The binder covers a mostly helical surface on a DUF86 domain-containing protein from Rhizobiaceae, where hydrophobic side chains lie among charged ones beside a histidine-bearing loop.

Target sequence: MLDMIAVIDRSLVGKGRVDFDNDYMLQLAIQRAIEIVSEASRHIPSELLEQAPEVPWPSIRGMGNILRHQYHRIVNDVIWDVVIHDLPILRLAILSMKTRL

The binder is an 81-residue minibinder that meets this surface with its first two helices.

Starting sequence: NEQEEEDKEGILELFRNFAIRLTRRVVKEIPSDEAQEAYLERALQELVELAKSVYTSEEELEAVEEYLRKVIEEALAEARQ

This is the structural model for those sequences.
Amino acid sequence: MLDMIAVIDRSLVGKGRVDFDNDYMLQLAIQRAIEIVSEASRHIPSELLEQAPEVPWPSIRGMGNILRHQYHRIVNDVIWDVVIHDLPILRLAILSMKTRL
Amino acid sequence: NEQEEEDKEGILELFRNFAIRLTRRVVKEIPSDEAQEAYLERALQELVELAKSVYTSEEELEAVEEYLRKVIEEALAEARQ
Repeated sequence: MLDMIAVIDRSLVGKGRVDFDNDYMLQLAIQRAIEIVSEASRHIPSELLEQAPEVPWPSIRGMGNILRHQYHRIVNDVIWDVVIHDLPILRLAILSMKTRL
Repeated sequence: NEQEEEDKEGILELFRNFAIRLTRRVVKEIPSDEAQEAYLERALQELVELAKSVYTSEEELEAVEEYLRKVIEEALAEARQ
């Protein structure tokens, strides 16, 4: 999971929403990385999920469902929103889980 | 079934969080109340269309639309204060 979050972060260095909107290959790469993150989140034991209630786990899982419809314009808006607001919280939570293991 | 309901719950939470944050941004960036409302109505209809990926019943889709519309209206009122 952390590997994909790092890929997303690295891909967006120095880039904003306008850059994302104008780069179709970047959109596809971020969409795929988010799909992988979403699927991986379904495999986290509930005991660990309960240790990180600040993460919107249902939202993270729900992203995978909408990515099958990536040709809808609104999907990129939702993806960007998650990347900017939810992904940093998820990253910190996963790092915290690793230090407790 | 439980898996189908978890998928629906996840999508609703995803859309709710998105709708709230979008509404806040729209109020900040669009000066006209009418333009704000038009933008948010378009976004709502696009979210409902995307919800068809999980909700196949017209009754469920109407409930999803009503729910998200209420979320947007509450966020809009709060952001305009």

All structures and outcomes here are model predictions, and experiments might show something different. Each variant makes one or more changes to the template, meaning the best binder so far.

## Variant 1

Problem: How is binding affected by lysine in place of Asp7 and glycine in place of Leu47?

Solution: Very negatively, the model predicts. In the template, Asp7 on helix 1 forms a salt bridge with target Arg42, and Leu47 on helix 2 rests against target Ile74. The variant cannot be placed reliably on the target. Charge reversal, lost packing or a helix loosened by glycine could each contribute.

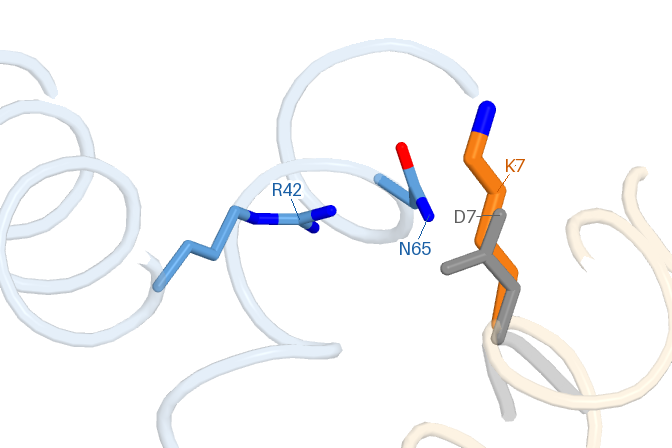
Lysine (orange, new) in place of Asp7 (gray, old), with target Arg42 and Asn65 in blue. Dashes in these pictures mark polar contacts in a single prediction; the text follows the consensus of the predictions, so the two can differ.

## Variant 2

Problem: What's the verdict on isoleucine in place of Gly10?

Solution: Unfavourable, with far weaker predicted binding. Gly10, on helix 1, only grazes target Pro58, Ser59 and Gly62. With isoleucine no convincing complex emerges, perhaps because a bulky, branched hydrophobic group fits poorly here.

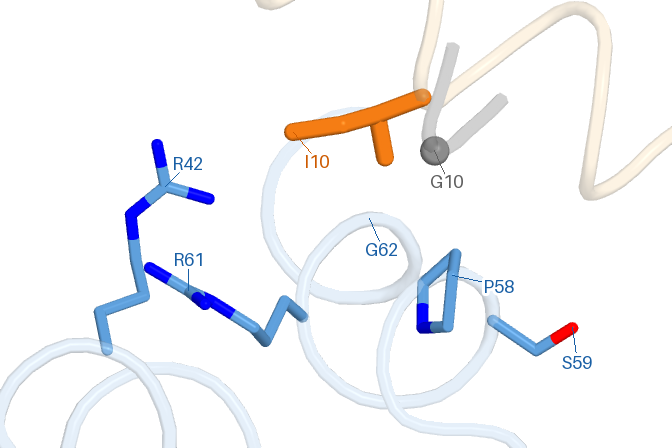
Isoleucine in place of Gly10, with target Pro58, Ser59, Arg61 and Gly62.

## Variant 3

Problem: Does aspartate in place of Ser53 give the target a stronger partner than the template?

Solution: No, a roughly equivalent one in the prediction. Ser53, on helix 2, touches His69 in the target's loop. Aspartate keeps that contact and adds a hydrogen bond to it, which may only repay the cost of drawing a charge away from water. Serine stays.

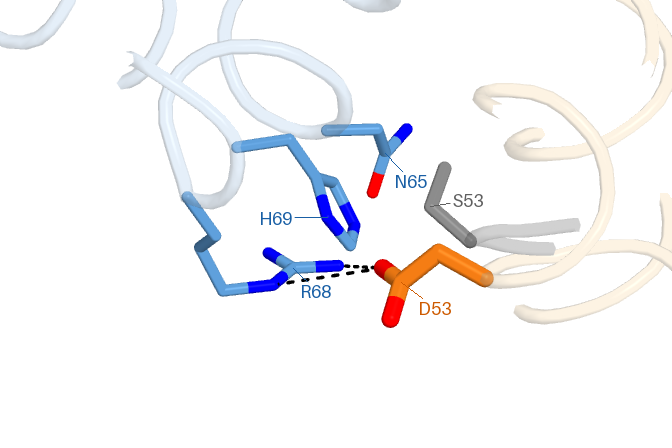
Aspartate in place of Ser53, with target Asn65, Arg68 and His69.

## Variant 4

Problem: True or false: tyrosine in place of Leu14 would boost predicted affinity.

Solution: False; predicted affinity drops sharply. Leu14, on helix 1, nestles among target Ser59, Met63, Ile66 and Val78. The tyrosine variant has no dependable binding position, suggesting that this largely hydrophobic pocket cannot accommodate a larger ring with a polar tip.

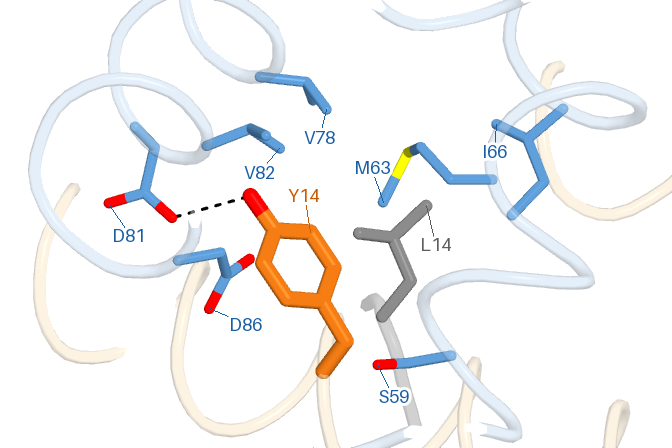
Tyrosine in place of Leu14, with target Ser59, Met63, Ile66 and Val78.

## Variant 5

Problem: Is methionine in place of Glu46 a downgrade from the template?

Solution: Yes, a predicted downgrade. Both side chains reach from helix 2 to target Ile74, but with methionine the binder's neighbouring Leu47 loses its contact there. The new hydrophobic group may compete with existing packing.

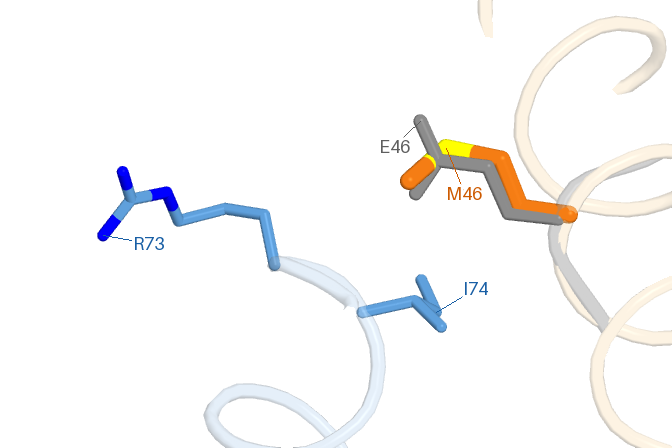
Methionine in place of Glu46, with target Arg73 and Ile74.

## Variant 6

Problem: How is binding affected by aspartate in place of Gly10?

Solution: Positively, according to the model. Where glycine hardly reaches the target, aspartate lies against target Pro58 and Arg61 and forms a salt bridge with the arginine. Since isoleucine fares badly here, complementary charge probably matters more than filling space.

Elsewhere, binder Ile11 gains contact with target Ile66, and binder Leu14 with target Gly62. Binder Arg25 is no longer near the like charge of target Arg17, although binder Asp7 loses its bridge to target Arg42. Asp10 joins the template.

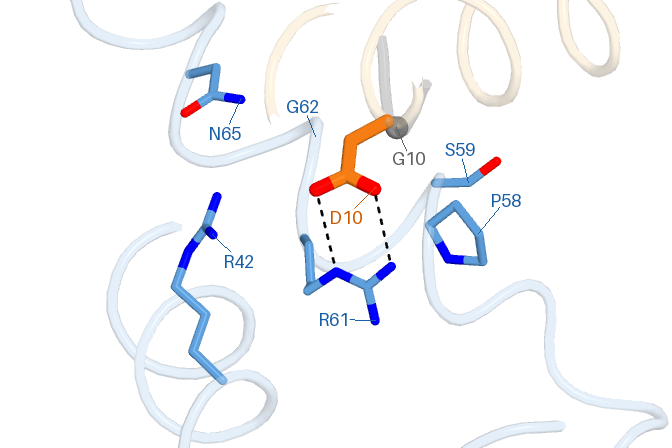
Aspartate in place of Gly10, with target Arg42, Pro58 and Arg61.

## Variant 7

Problem: What's the verdict on proline in place of Arg21?

Solution: Unfavourable, with much weaker computed binding. Arg21, on helix 1, forms salt bridges with target Asp81 and Asp86 and leans on target His85. Proline makes no lasting contact. It lacks arginine's charge and reach, and may also distort the helix.

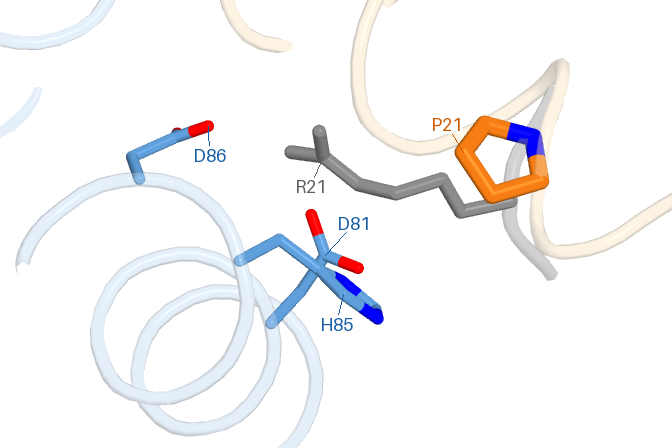
Proline in place of Arg21, with target Asp81, His85 and Asp86.

## Variant 8

Problem: Do serine in place of Leu14 and glutamate in place of Arg21 give the target a stronger partner?

Solution: No, a far weaker one is predicted, with no trustworthy docking arrangement. Serine probably underfills leucine's pocket, while glutamate would bring negative charge toward target Asp81 and Asp86. Their shares of the loss cannot be separated.

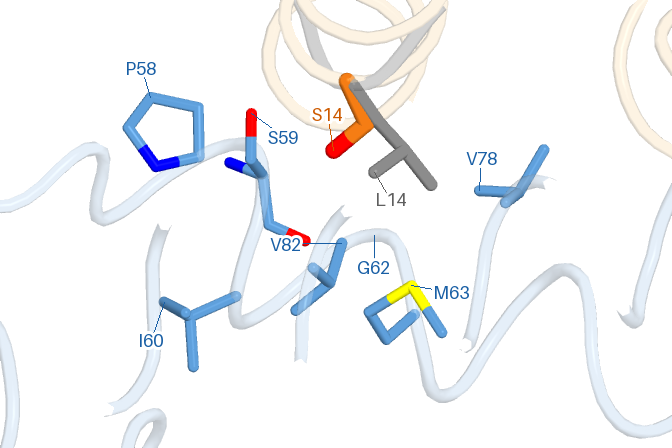
Serine in place of Leu14, overlaid on the template's pose, with target Ser59, Met63 and Val78.

## Variant 9

Problem: True or false: tyrosine in place of Glu13 would boost predicted affinity.

Solution: True, predicted affinity goes up. Glu13, on helix 1, touches target Pro58 and makes a backbone hydrogen bond to target Ser59. Tyrosine spans target Pro56 and Pro58, and aromatic rings often sit well against proline, a plausible source of the gain. Binder Asp7 also regains its bridge to target Arg42. Tyr13 joins the template.

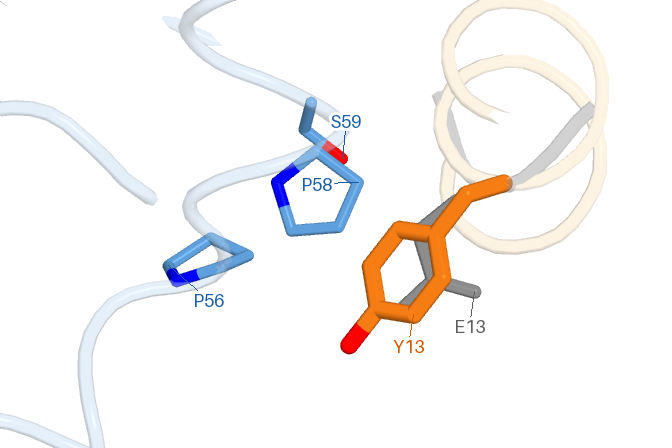
Tyrosine in place of Glu13, with target Pro56, Pro58 and Ser59.

## Variant 10

Problem: Should valine in place of Ile11, with histidine in place of Ser53, be considered a downgrade?

Solution: No, a predicted upgrade. On helix 1, valine keeps isoleucine's contact with target Asn65 but gives up target Ile66. Histidine still touches target His69 and adds hydrogen bonds to target Tyr71 and His72.

Those bonds may outweigh the renewed loss of binder Asp7's salt bridge and the return of binder Arg25 toward target Arg17, but neither change is tested alone. Both enter the template.

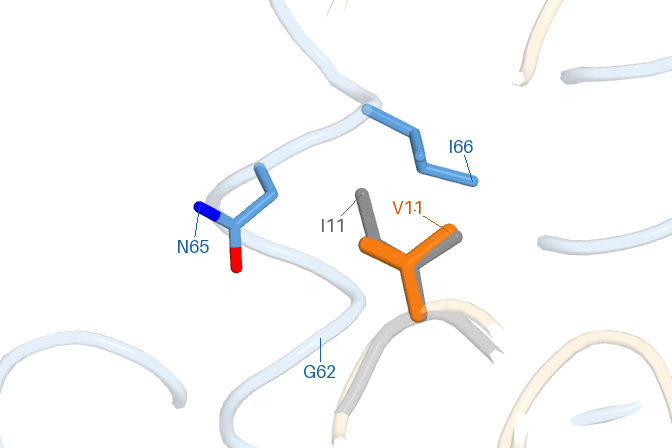
Valine in place of Ile11, with target Gly62, Asn65 and Ile66.

## Variant 11

Problem: How is binding affected by histidine in place of Phe18 and tyrosine in place of His53?

Solution: Negatively, in the model. Phe18, on helix 1, lies across target Ile74, Asp77, Val78 and Asp81. Histidine gains a hydrogen bond to Asp81 but loses Ile74. Binder Tyr53 keeps the hydrogen bonds to the loop and also presses against target His72. Reduced hydrophobic packing at position 18 could explain the decline, though tyrosine may contribute.

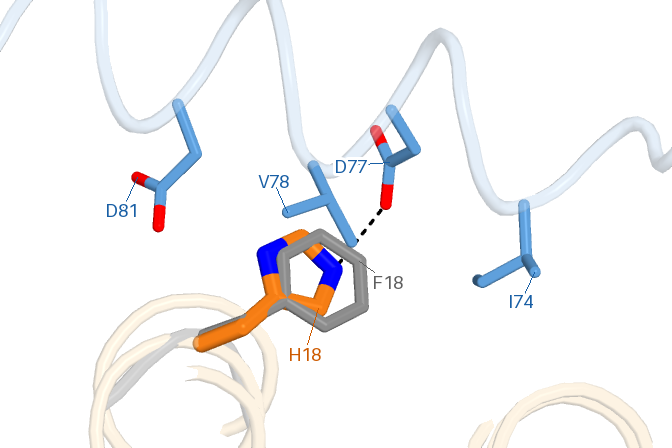
Histidine in place of Phe18, with target Ile74, Asp77, Val78 and Asp81.

## Variant 12

Problem: What's the verdict on phenylalanine in place of Val11 and arginine in place of Phe18?

Solution: Unfavourable: expected binding is far weaker, and the model settles on no clear complex. A large ring at position 11 may crowd target Asn65. Arginine, despite the nearby aspartates, may be a poor substitute for a ring covering target Ile74 and Val78.

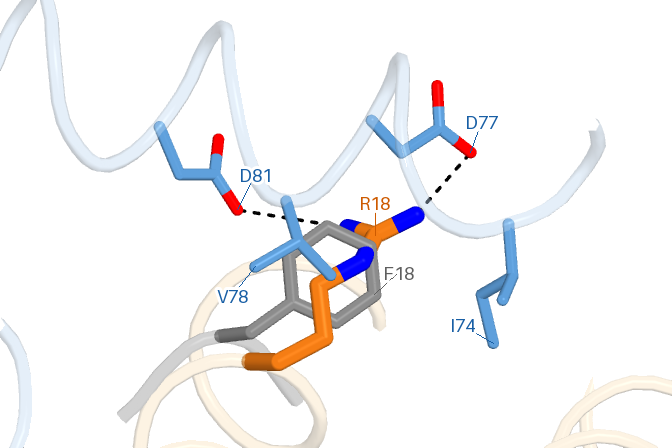
Arginine in place of Phe18, with target Ile74, Asp77, Val78 and Asp81.

## Variant 13

Problem: Do histidine in place of Leu14 and proline in place of Leu50 give the target a stronger partner?

Solution: No, a much weaker one by prediction, and its placement is uncertain. Leu50, on helix 2, ordinarily contacts target Ile66, His69, His72, Ile74 and Val75. Proline could disrupt that packing and the helix, while histidine would put a polar ring into Leu14's hydrophobic pocket.

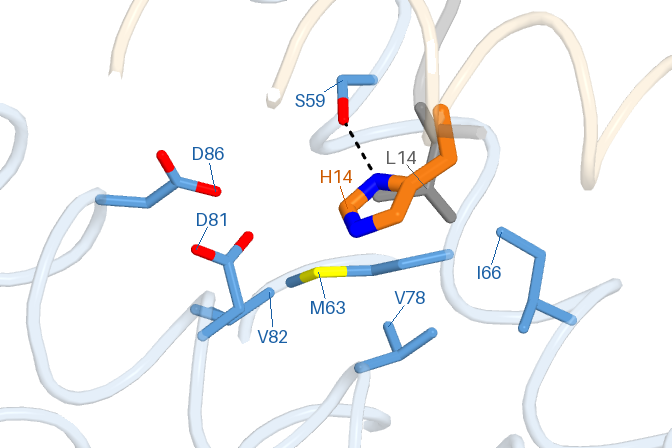
Histidine in place of Leu14, with target Ser59, Met63, Ile66 and Val78.

## Variant 14

Problem: True or false: tyrosines in place of Asn17 and His53 would boost predicted affinity.

Solution: False; predicted affinity goes down. Asn17, on helix 1, hydrogen-bonds to target Ser59, whereas tyrosine there finds no consistent partner. Binder Tyr53 touches target His69 and His72 and keeps the bond to His72, but loses the one to target Tyr71. Either missing bond could matter.

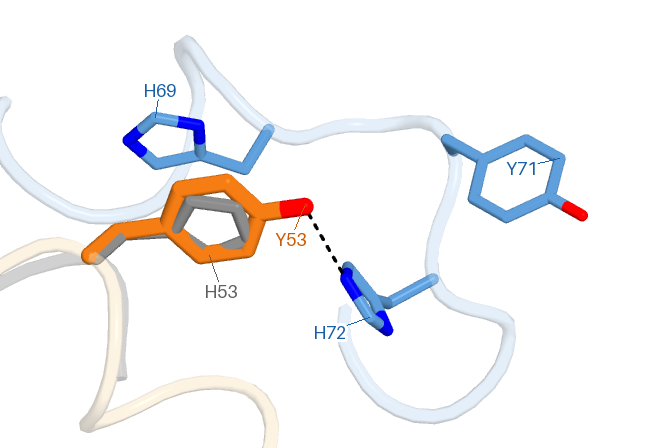
Tyrosine in place of His53, with target His69, Tyr71 and His72.

## Variant 15

Problem: Is glycine in place of Asp10, with aspartate in place of Tyr13, a downgrade?

Solution: Yes, a computed downgrade. Glycine gives up the salt bridge to target Arg61, and Asp13 no longer reaches target Pro56. Hydrogen bonds to target Ser59 appear, and binder Asp7 again pairs with target Arg42, but these apparently do not compensate.

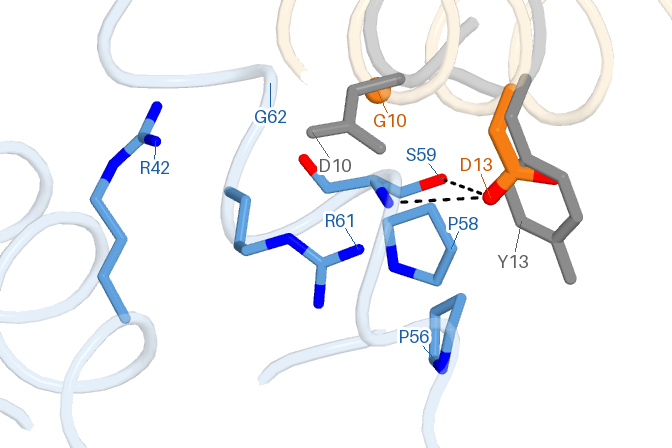
Aspartate in place of Tyr13 and glycine in place of Asp10, with target Pro56, Pro58, Ser59 and Arg61.

## Variant 16

Problem: How is binding affected by methionine in place of Asp7 and leucine in place of Ala43?

Solution: Very negatively, as modelled. Position 7 still touches target Asn65, and position 43, on helix 2, still only brushes target Ile74. Binder Arg21 trades packing against target Asp81 for a hydrogen bond to target His85, and binder His53 gains packing against target Tyr71. These small shifts do not explain so large a loss.

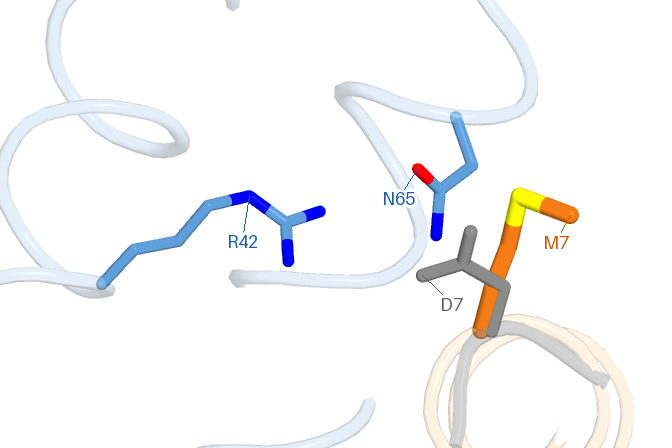
Methionine in place of Asp7, with target Arg42 and Asn65.

## Variant 17

Problem: What's the verdict on methionine in place of Leu50?

Solution: Unfavourable, with far weaker predicted binding. Methionine keeps leucine's contacts with target His72 and Ile74 but loses Ile66, His69 and Val75. Binder His53 also loses its bond to target Tyr71, although binder Asp7 recovers its salt bridge. Leucine's branched shape seems to matter beyond its hydrophobicity.

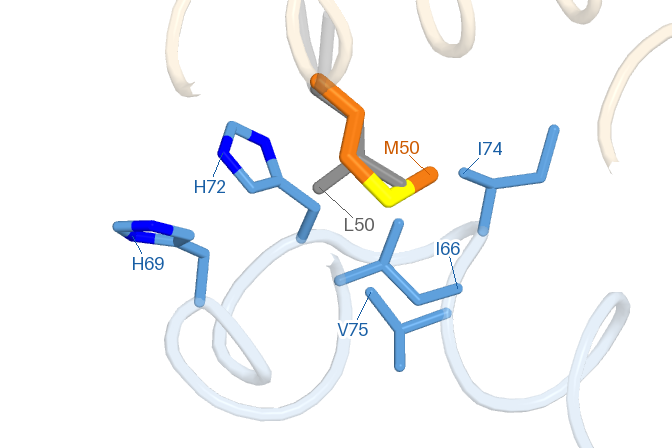
Methionine in place of Leu50, with target Ile66, His69, His72, Ile74 and Val75.

## What the target favours

The best design is variant 10, which carries Asp10, Val11, Tyr13 and His53 and is predicted to bind far better than the starting design.

Final sequence: NEQEEEDKEDVLYLFRNFAIRLTRRVVKEIPSDEAQEAYLERALQELVELAKHVYTSEEELEAVEEYLRKVIEEALAEARQ

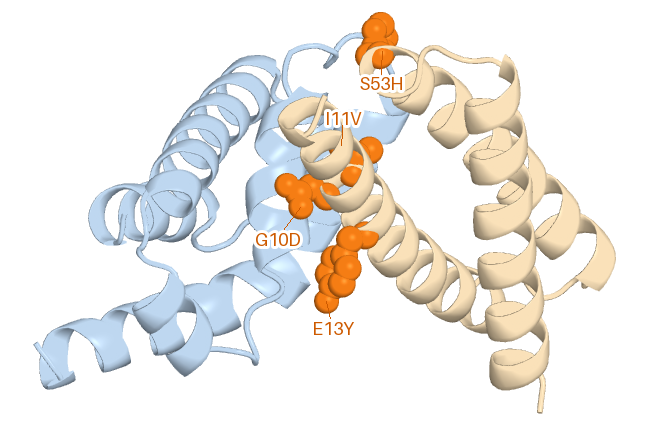
The final complex, with the target pale blue, the binder pale orange and side chains that differ from the start as orange spheres.

The predictions favour a closely fitted hydrophobic centre: leucine at binder position 14 against target Met63, Ile66 and Val78, and leucine at 50 against target Ile66, Ile74 and Val75. Phenylalanine at 18 appears to belong with them, though it is only changed alongside other positions.

Around that centre, they favour aspartate at 10 for target Arg61, arginine at 21 for target Asp81 and Asp86, and tyrosine at 13 for target Pro56 and Pro58. Paired changes lend more tentative support to valine at 11, asparagine at 17 for target Ser59, and histidine at 53 for target Tyr71 and His72.

They disfavour isoleucine at 10, large or polar replacements at 14, proline within the contacting helices, and methionine at 46 or 50. Replacing binder Asp7 also calls for caution, since both variants that do so fare badly, each with a second change. An extra hydrogen bond or hydrophobic side chain is not enough to improve predicted binding, especially when existing packing is lost.